# Reading a minibinder interface through its mutations

A tryptophan sat among the β-strands of this binding site, its broad indole ring flanked by other aromatic and aliphatic side chains, with acidic patches farther out. The target was a DUF3805 domain-containing protein from Vibrio, possibly just one domain of it, and the binder was a 63-residue minibinder with two helices.

Target sequence: MSQYVHDGWSISLKNEWHSDNDENLVSFYDPQGHGVLQVSSYTKNTLVTESDLKELAREHIEAGARFKSYEQSGSQVITLAFGFDGIFWQYWYISIGSSALVVTYNCAEEDRNIEIESVKSMVSTIKAT

Starting binder sequence: MTAEEKILERLKEQIRKLVKKVEEYIESSGGNSEEYVEILLEIIEVGKKIQRLIIEIFKRILN

A model of the two together, with the target as the first chain:
Amino acid sequence: MSQYVHDGWSISLKNEWHSDNDENLVSFYDPQGHGVLQVSSYTKNTLVTESDLKELAREHIEAGARFKSYEQSGSQVITLAFGFDGIFWQYWYISIGSSALVVTYNCAEEDRNIEIESVKSMVSTIKAT
Amino acid sequence: MTAEEKILERLKEQIRKLVKKVEEYIESSGGNSEEYVEILLEIIEVGKKIQRLIIEIFKRILN
Repeated sequence: MSQYVHDGWSISLKNEWHSDNDENLVSFYDPQGHGVLQVSSYTKNTLVTESDLKELAREHIEAGARFKSYEQSGSQVITLAFGFDGIFWQYWYISIGSSALVVTYNCAEEDRNIEIESVKSMVSTIKAT
Repeated sequence: MTAEEKILERLKEQIRKLVKKVEEYIESSGGNSEEYVEILLEIIEVGKKIQRLIIEIFKRILN
């Protein structure tokens, strides 16, 4: 595991995973893997609340996507998954102070069970720095 | 459906097309890591557009 540090947050990556930084957007991928993990953030003037995260996820929840809500490392998280046009998607909405992070993973639907546990393990390490 | 939502759908469809290219490449040539990486980079670039648009939606909602 190696640590990637961005402005205000960090993630621990498995050694095979590379990063591609584009300002407030970071892409992570394994060149021998199956999908892409991407993170970006938006910073507002006040603290991001659980209610804020639910608003961000509202359209997916109302469309019937199952979601989980939990806390990790002092941050509130909402996560949900869905299929679209043969592609598996998983989203995480994470509050870190006044910042809302959106974390997305996508891969071919038939590959959805190959690296998702590694991806969830890495996302579970996201925390404020 | 809003304008942003329509654009998001088109971007997700582009990812499907790129994933199909990977499948065709594997079936026809037995795999070439250079072509896979090139297609993966295209998927990453489309994913960046999706992320930026999601952030624009965040600005509207959380403003």

The structures were all modelled, and each effect on binding was judged from a predicted interface, never measured.

The tryptophan was the target's W89. The binder's first helix lay against it and against the target's F84, I87 and A108, while the second ran across the strands from the target's Y29 to Y42 and L56. Every mutation was in the binder, and each mutant was compared with the reference, the best design up to that point.

## 1. R52M

The binder's R52, in the second helix, formed a salt bridge with the target's D22. Replacing it with methionine was strongly disfavored by the calculation, and the starting design remained the reference. The mutant could not be placed on the target with confidence, so there were no new contacts to read. Methionine is long but uncharged, and the acidic patch around the target's D22 probably needed a positive partner.

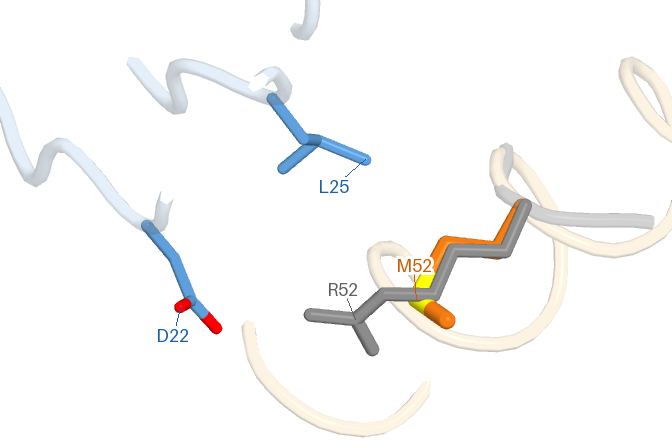
R52M beside the target's D22 and L25, with the old side chain in gray, the new one in orange and target residues in blue. Here and below, any dashes link polar atoms that lie close in one sampled model; the text goes by what most predictions agree on, which may be fewer bonds.

## 2. L62E

Near the end of the second helix, the binder's L62 rested against the target's Y42, D52 and L56. With glutamate there, the modelled interaction got much weaker, and the mutation was dropped. Again no reliable bound arrangement emerged. A plausible cause was a negative charge set beside the target's D52, in a spot that otherwise offered nonpolar surface.

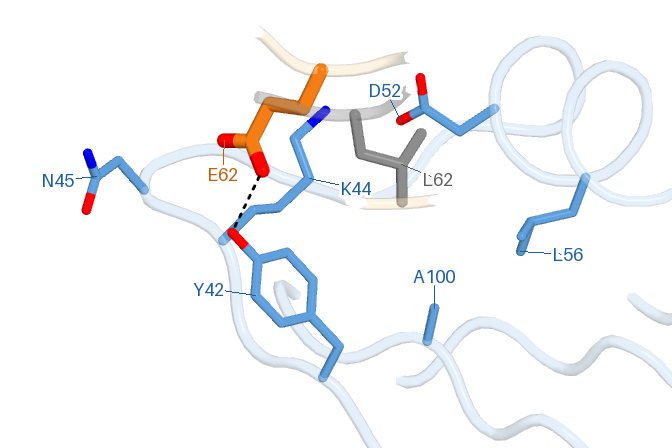
L62E with the target's Y42, K44, D52 and L56.

## 3. V19F

The binder's V19, in the first helix, touched the target's I87 and A108. The predicted effect of phenylalanine was positive, and this mutant became the reference. The ring kept those partners and also reached the target's N106 and C107, suggesting that it covered surface the short valine had left open.

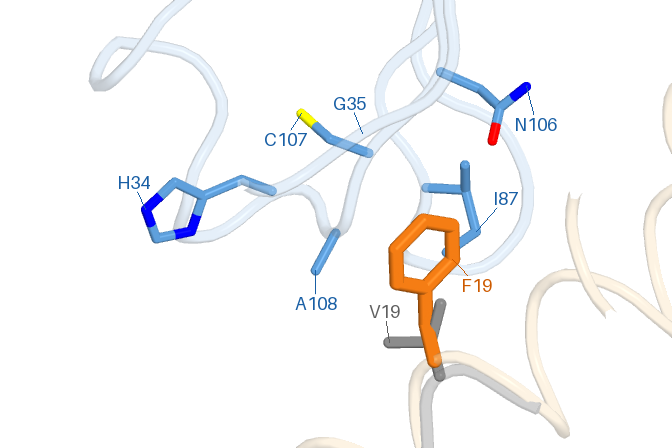
V19F near the target's I87, N106, C107 and A108.

## 4. I61V+L62M

At the end of the second helix, the binder's I61 lay against the target's E55 and L56, and L62 against the target's Y42, D52 and L56. The pair of mutations was computed to be roughly neutral and was not kept. V61 retained only the target's E55, and M62 only D52. The binder's I55 and F58 also lost some packing, and its E13 came near the target's like-charged D85. These losses did not explain the unchanged outcome, though both replacements were at least still nonpolar.

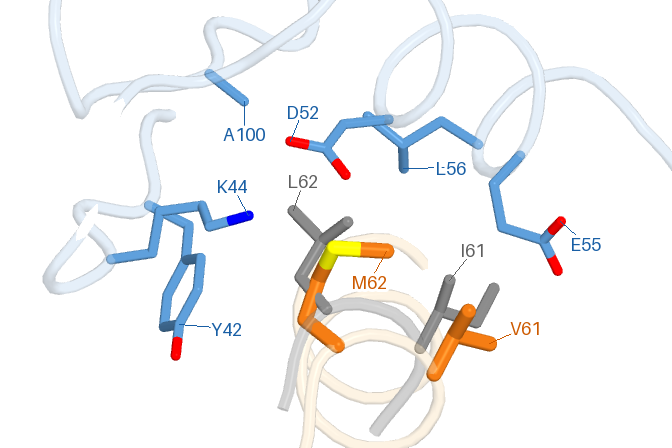
I61V+L62M with the target's Y42, D52, E55 and L56.

## 5. Q51H

The binder's Q51, midway along the second helix, packed against the target's L25, Q38 and S40. It made hydrogen bonds to the target's S40 and T104 and to the backbone of Q38 and V102. Histidine was favored by the calculation and joined F19 in the reference.

H51 gave up the backbone hydrogen bonds but kept those to the target's S40 and T104, and its packing spread to V39, V102 and T104. An imidazole ring offers both a flat face and hydrogen-bonding nitrogens, which likely suited this mixture of hydroxyl groups and nonpolar surface.

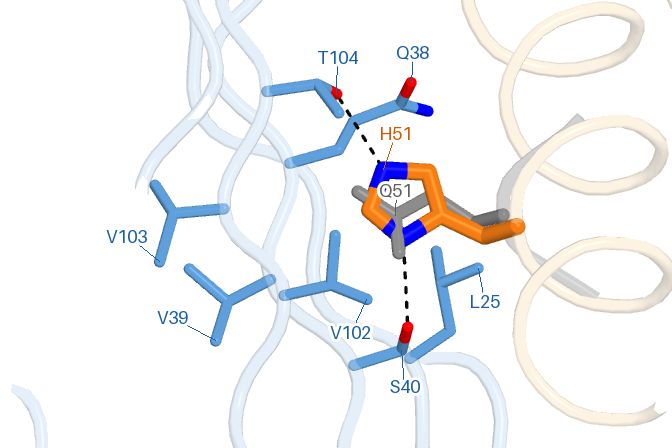
Q51H among the target's L25, Q38, V39, S40, V102 and T104.

## 6. F58I

The binder's F58, in the second helix, nestled among the target's Y42, L56, Y93, A100 and V102. Isoleucine left the modelled interaction about as strong as before, so phenylalanine stayed. I58 reached only the target's Y42 and L56. Perhaps covering those residues supplied most of what this position contributed.

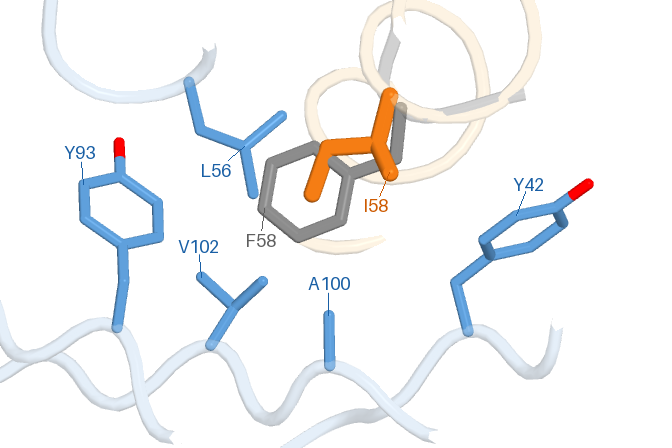
F58I with the target's Y42, L56, Y93, A100 and V102.

## 7. L62K

In the current reference, the binder's L62 touched the target's Y42, K44, D52 and L56. Lysine was expected neither to help nor to hurt, and was not adopted. K62 traded the packing for a salt bridge with the target's D52. The binder's F58 gained contact with that aspartate but lost the target's Y93, and the binder's I55 lost the target's S40 and S41. In this background, the charge pair may have offset the lost packing.

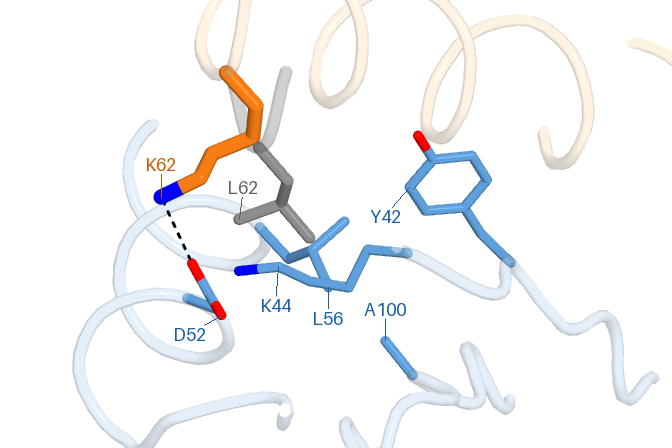
L62K near the target's Y42, K44, D52 and L56.

## 8. F58L

This mutant put leucine in place of the binder's F58, whose ring contacted the target's Y42, L56, Y93, A100 and V102. The calculation showed no clear preference, and the reference stood. Like isoleucine, leucine kept only the target's Y42 and L56. Together the two mutants suggested that a sizeable hydrophobic side chain was enough here, aromatic or not.

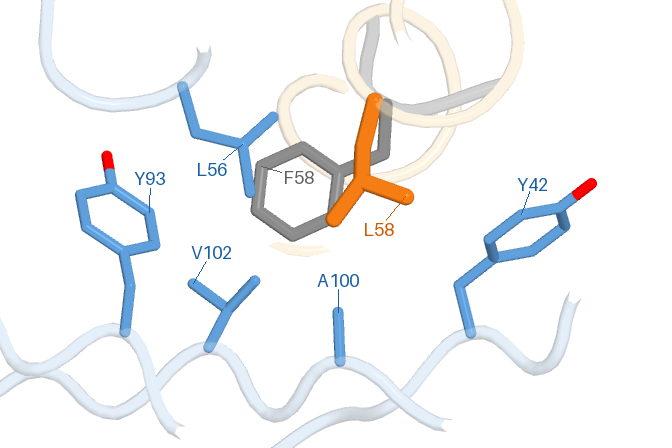
F58L with the target's Y42, L56, Y93, A100 and V102.

## 9. I50F

The binder's I50, in the second helix, leaned on the target's W89. Phenylalanine made little predicted difference and was not carried forward. F50 added the target's Y91 while keeping W89, but the binder's F58 lost touch with the target's A100. There seemed to be room for a ring, with no net reward for supplying one.

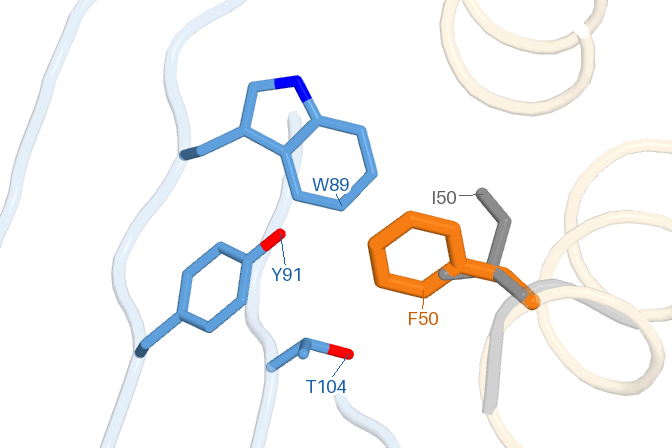
I50F beside the target's W89, Y91 and T104.

## 10. E35Q

The binder's E35, early in the second helix, had no consistent contact with the target. The computed effect of glutamine was negligible, and glutamate was retained. Q35 also stayed clear of the target, so the lost charge probably had little to act on.

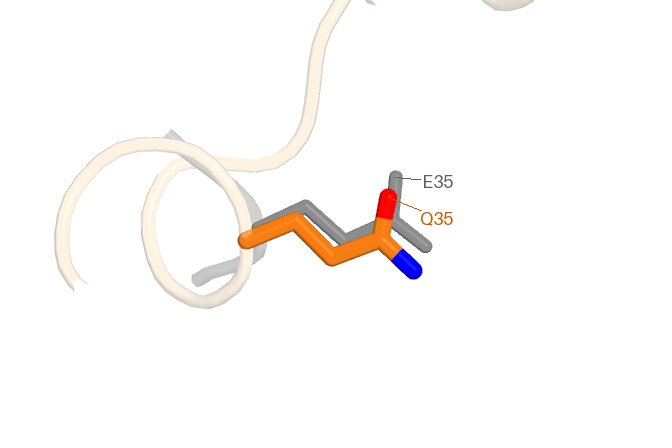
E35Q, with no target residue close enough to be drawn.

## 11. E4L+Y36R

The binder's E4, in the first helix, made no lasting target contact. Its Y36, in the second, packed against the target's P31 and G33 and made hydrogen bonds to the backbone of G33 and H34. With both replaced, the modelled interaction got stronger, and the double mutant became the reference, retaining F19 and H51.

L4 remained off the interface, and R36 only grazed the target's G33. The first helix, however, changed partners. The binder's I15 gained the target's F84, and its L18 gained the target's I87 and W89. Meanwhile the binder's K12 left the target's F84 and W89, and its E5 was no longer near the target's like-charged E59. A better seating of this helix may have explained the gain, but neither mutation was tested alone, so neither could be credited.

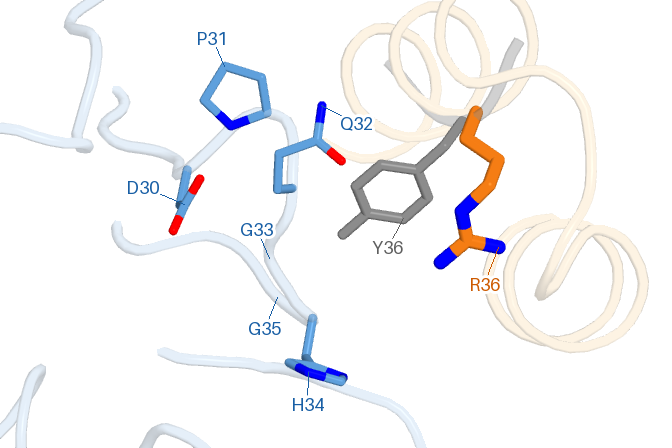
Y36R beside the target's P31, G33 and H34.

## 12. A3M

At the start of the first helix, the binder's A3 had no steady partner on the target. Methionine was computed to be about neutral, and the reference was unchanged. The longer side chain found no partner either, as might be expected so far from the interface.

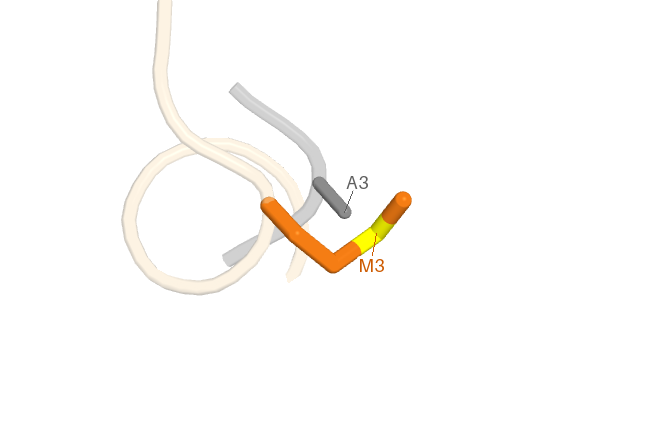
A3M, with no target residue near enough to appear.

## 13. L62K

Lysine was tried again at the binder's L62, which packed against the target's Y42, D52 and L56 in the reference now carrying L4 and R36. The predicted effect was strongly negative, and leucine stayed. K62 again formed a salt bridge with the target's D52, also packing against it, and lost Y42 and L56. The binder's F58 again picked up the target's D52.

These contacts resembled those of mutant 7 and did not explain the different result. The lesson was that a mutation tolerated in one background could not be assumed safe in another.

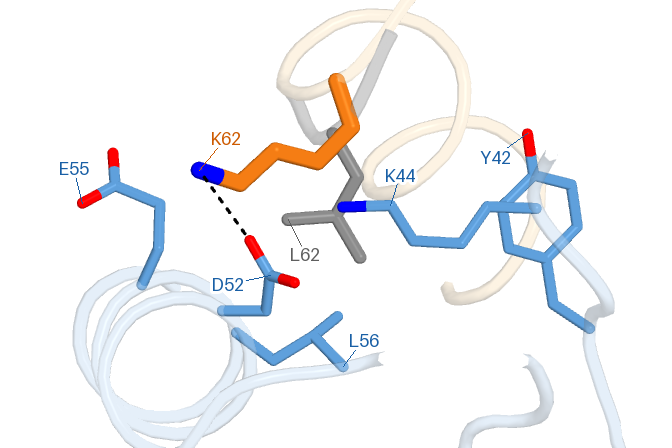
L62K with the target's Y42, K44, D52, E55 and L56.

## 14. L18R+I26E

In the first helix, the binder's L18 packed against the target's I87 and W89, and its I26 against the target's A108 and E110. The double mutation was computed to be highly unfavorable and was discarded.

R18 kept the target's W89, lost I87, and gained packing and a hydrogen bond with N106. E26 lost its packing and sat near the target's negatively charged D111. Elsewhere, the binder's I15 gained the target's W89, and its L40 lost the target's P31. The cost of shielding arginine from water, repulsion between acids, or both could have been responsible.

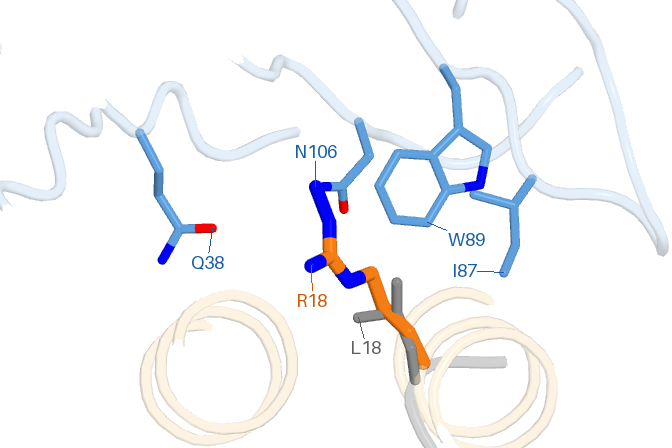
L18R near the target's Q38, I87, W89 and N106.

## 15. I44M

The binder's I44, in the second helix, lay across the target's S27, Y29 and V36, with a backbone hydrogen bond to Q38. Methionine barely altered the modelled interaction and was not kept. M44 preserved these contacts and reached the target's D20. The binder's L40 shifted from the target's P31 to Y29, G35 and V36, while its I43 lost the target's V36. The flexible side chain seemed to redistribute packing without improving it.

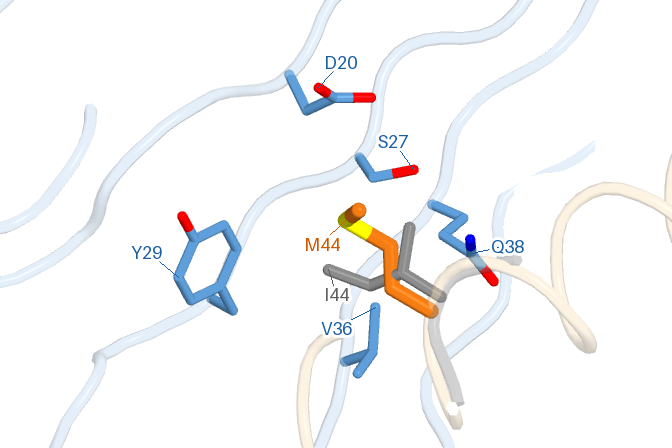
I44M with the target's D20, S27, Y29, V36 and Q38.

## 16. V22P

The binder's V22, within the first helix, touched the target's A108. Proline was expected to hurt badly, and valine was retained. P22 made no steady target contact. The binder's L18 lost the target's I87 and W89, and its Y25 lost a hydrogen bond to the backbone of the target's G33. New contacts from the binder's L8, L40 and V46 apparently did not compensate. Proline lacks the amide hydrogen that a helix needs, so it probably distorted this stretch and displaced its neighbors.

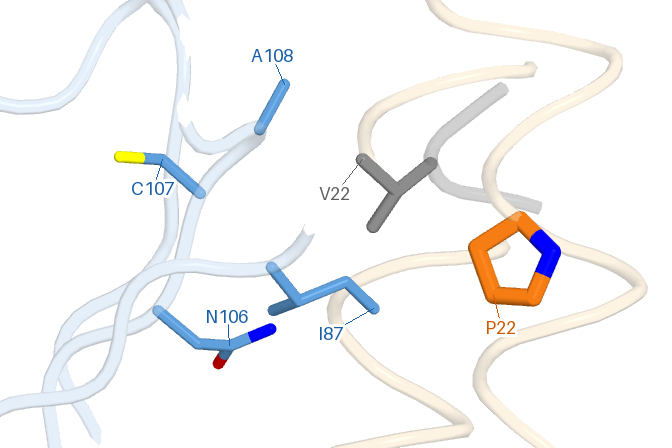
V22P near the target's I87, N106, C107 and A108.

## The resulting design

The best design was mutant 11, which differed from the start by E4L+V19F+Y36R+Q51H. The calculation favored it strongly over the starting binder, and its interface was predicted with confidence. In this model the binder's F19 lay against the target's D85, G86 and I87, so I87 was the partner it had kept since its introduction.

Final binder sequence: MTALEKILERLKEQIRKLFKKVEEYIESSGGNSEERVEILLEIIEVGKKIHRLIIEIFKRILN

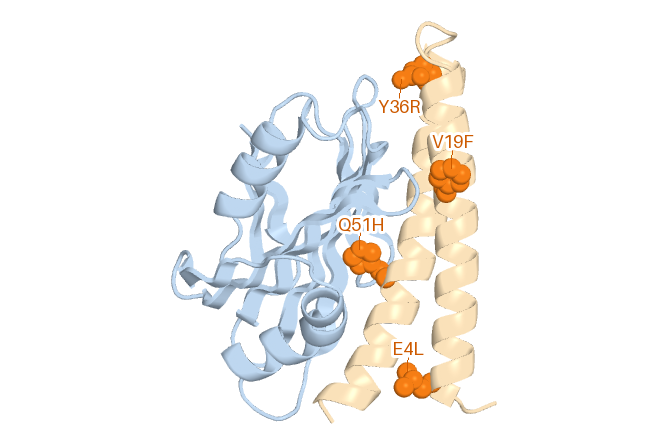
The whole final complex, with the target in pale blue, the binder in pale orange and side chains that differ from the start as orange spheres.

## What the target wanted

Along the binder's first helix, the predictions favored an unbroken hydrophobic face. Positions 15, 18, 19, 22 and 26 covered the target's F84, I87, W89 and A108, with phenylalanine preferred to valine at 19. Along the second helix, they favored histidine at 51, packing and hydrogen bonding at the target's S40 and T104, and arginine at 52 opposite the target's D22, where the binder's K48 also formed a salt bridge. Binder positions 44, 50 and 58 accepted the other hydrophobic side chains tried, while leucine at 62 was the dependable choice against the target's Y42 and L56.

The predictions argued against removing the charge at binder position 52, placing proline at 22, or charging 18 and 26 together. At 62 they disfavored glutamate and made lysine a risk, even when it formed a salt bridge.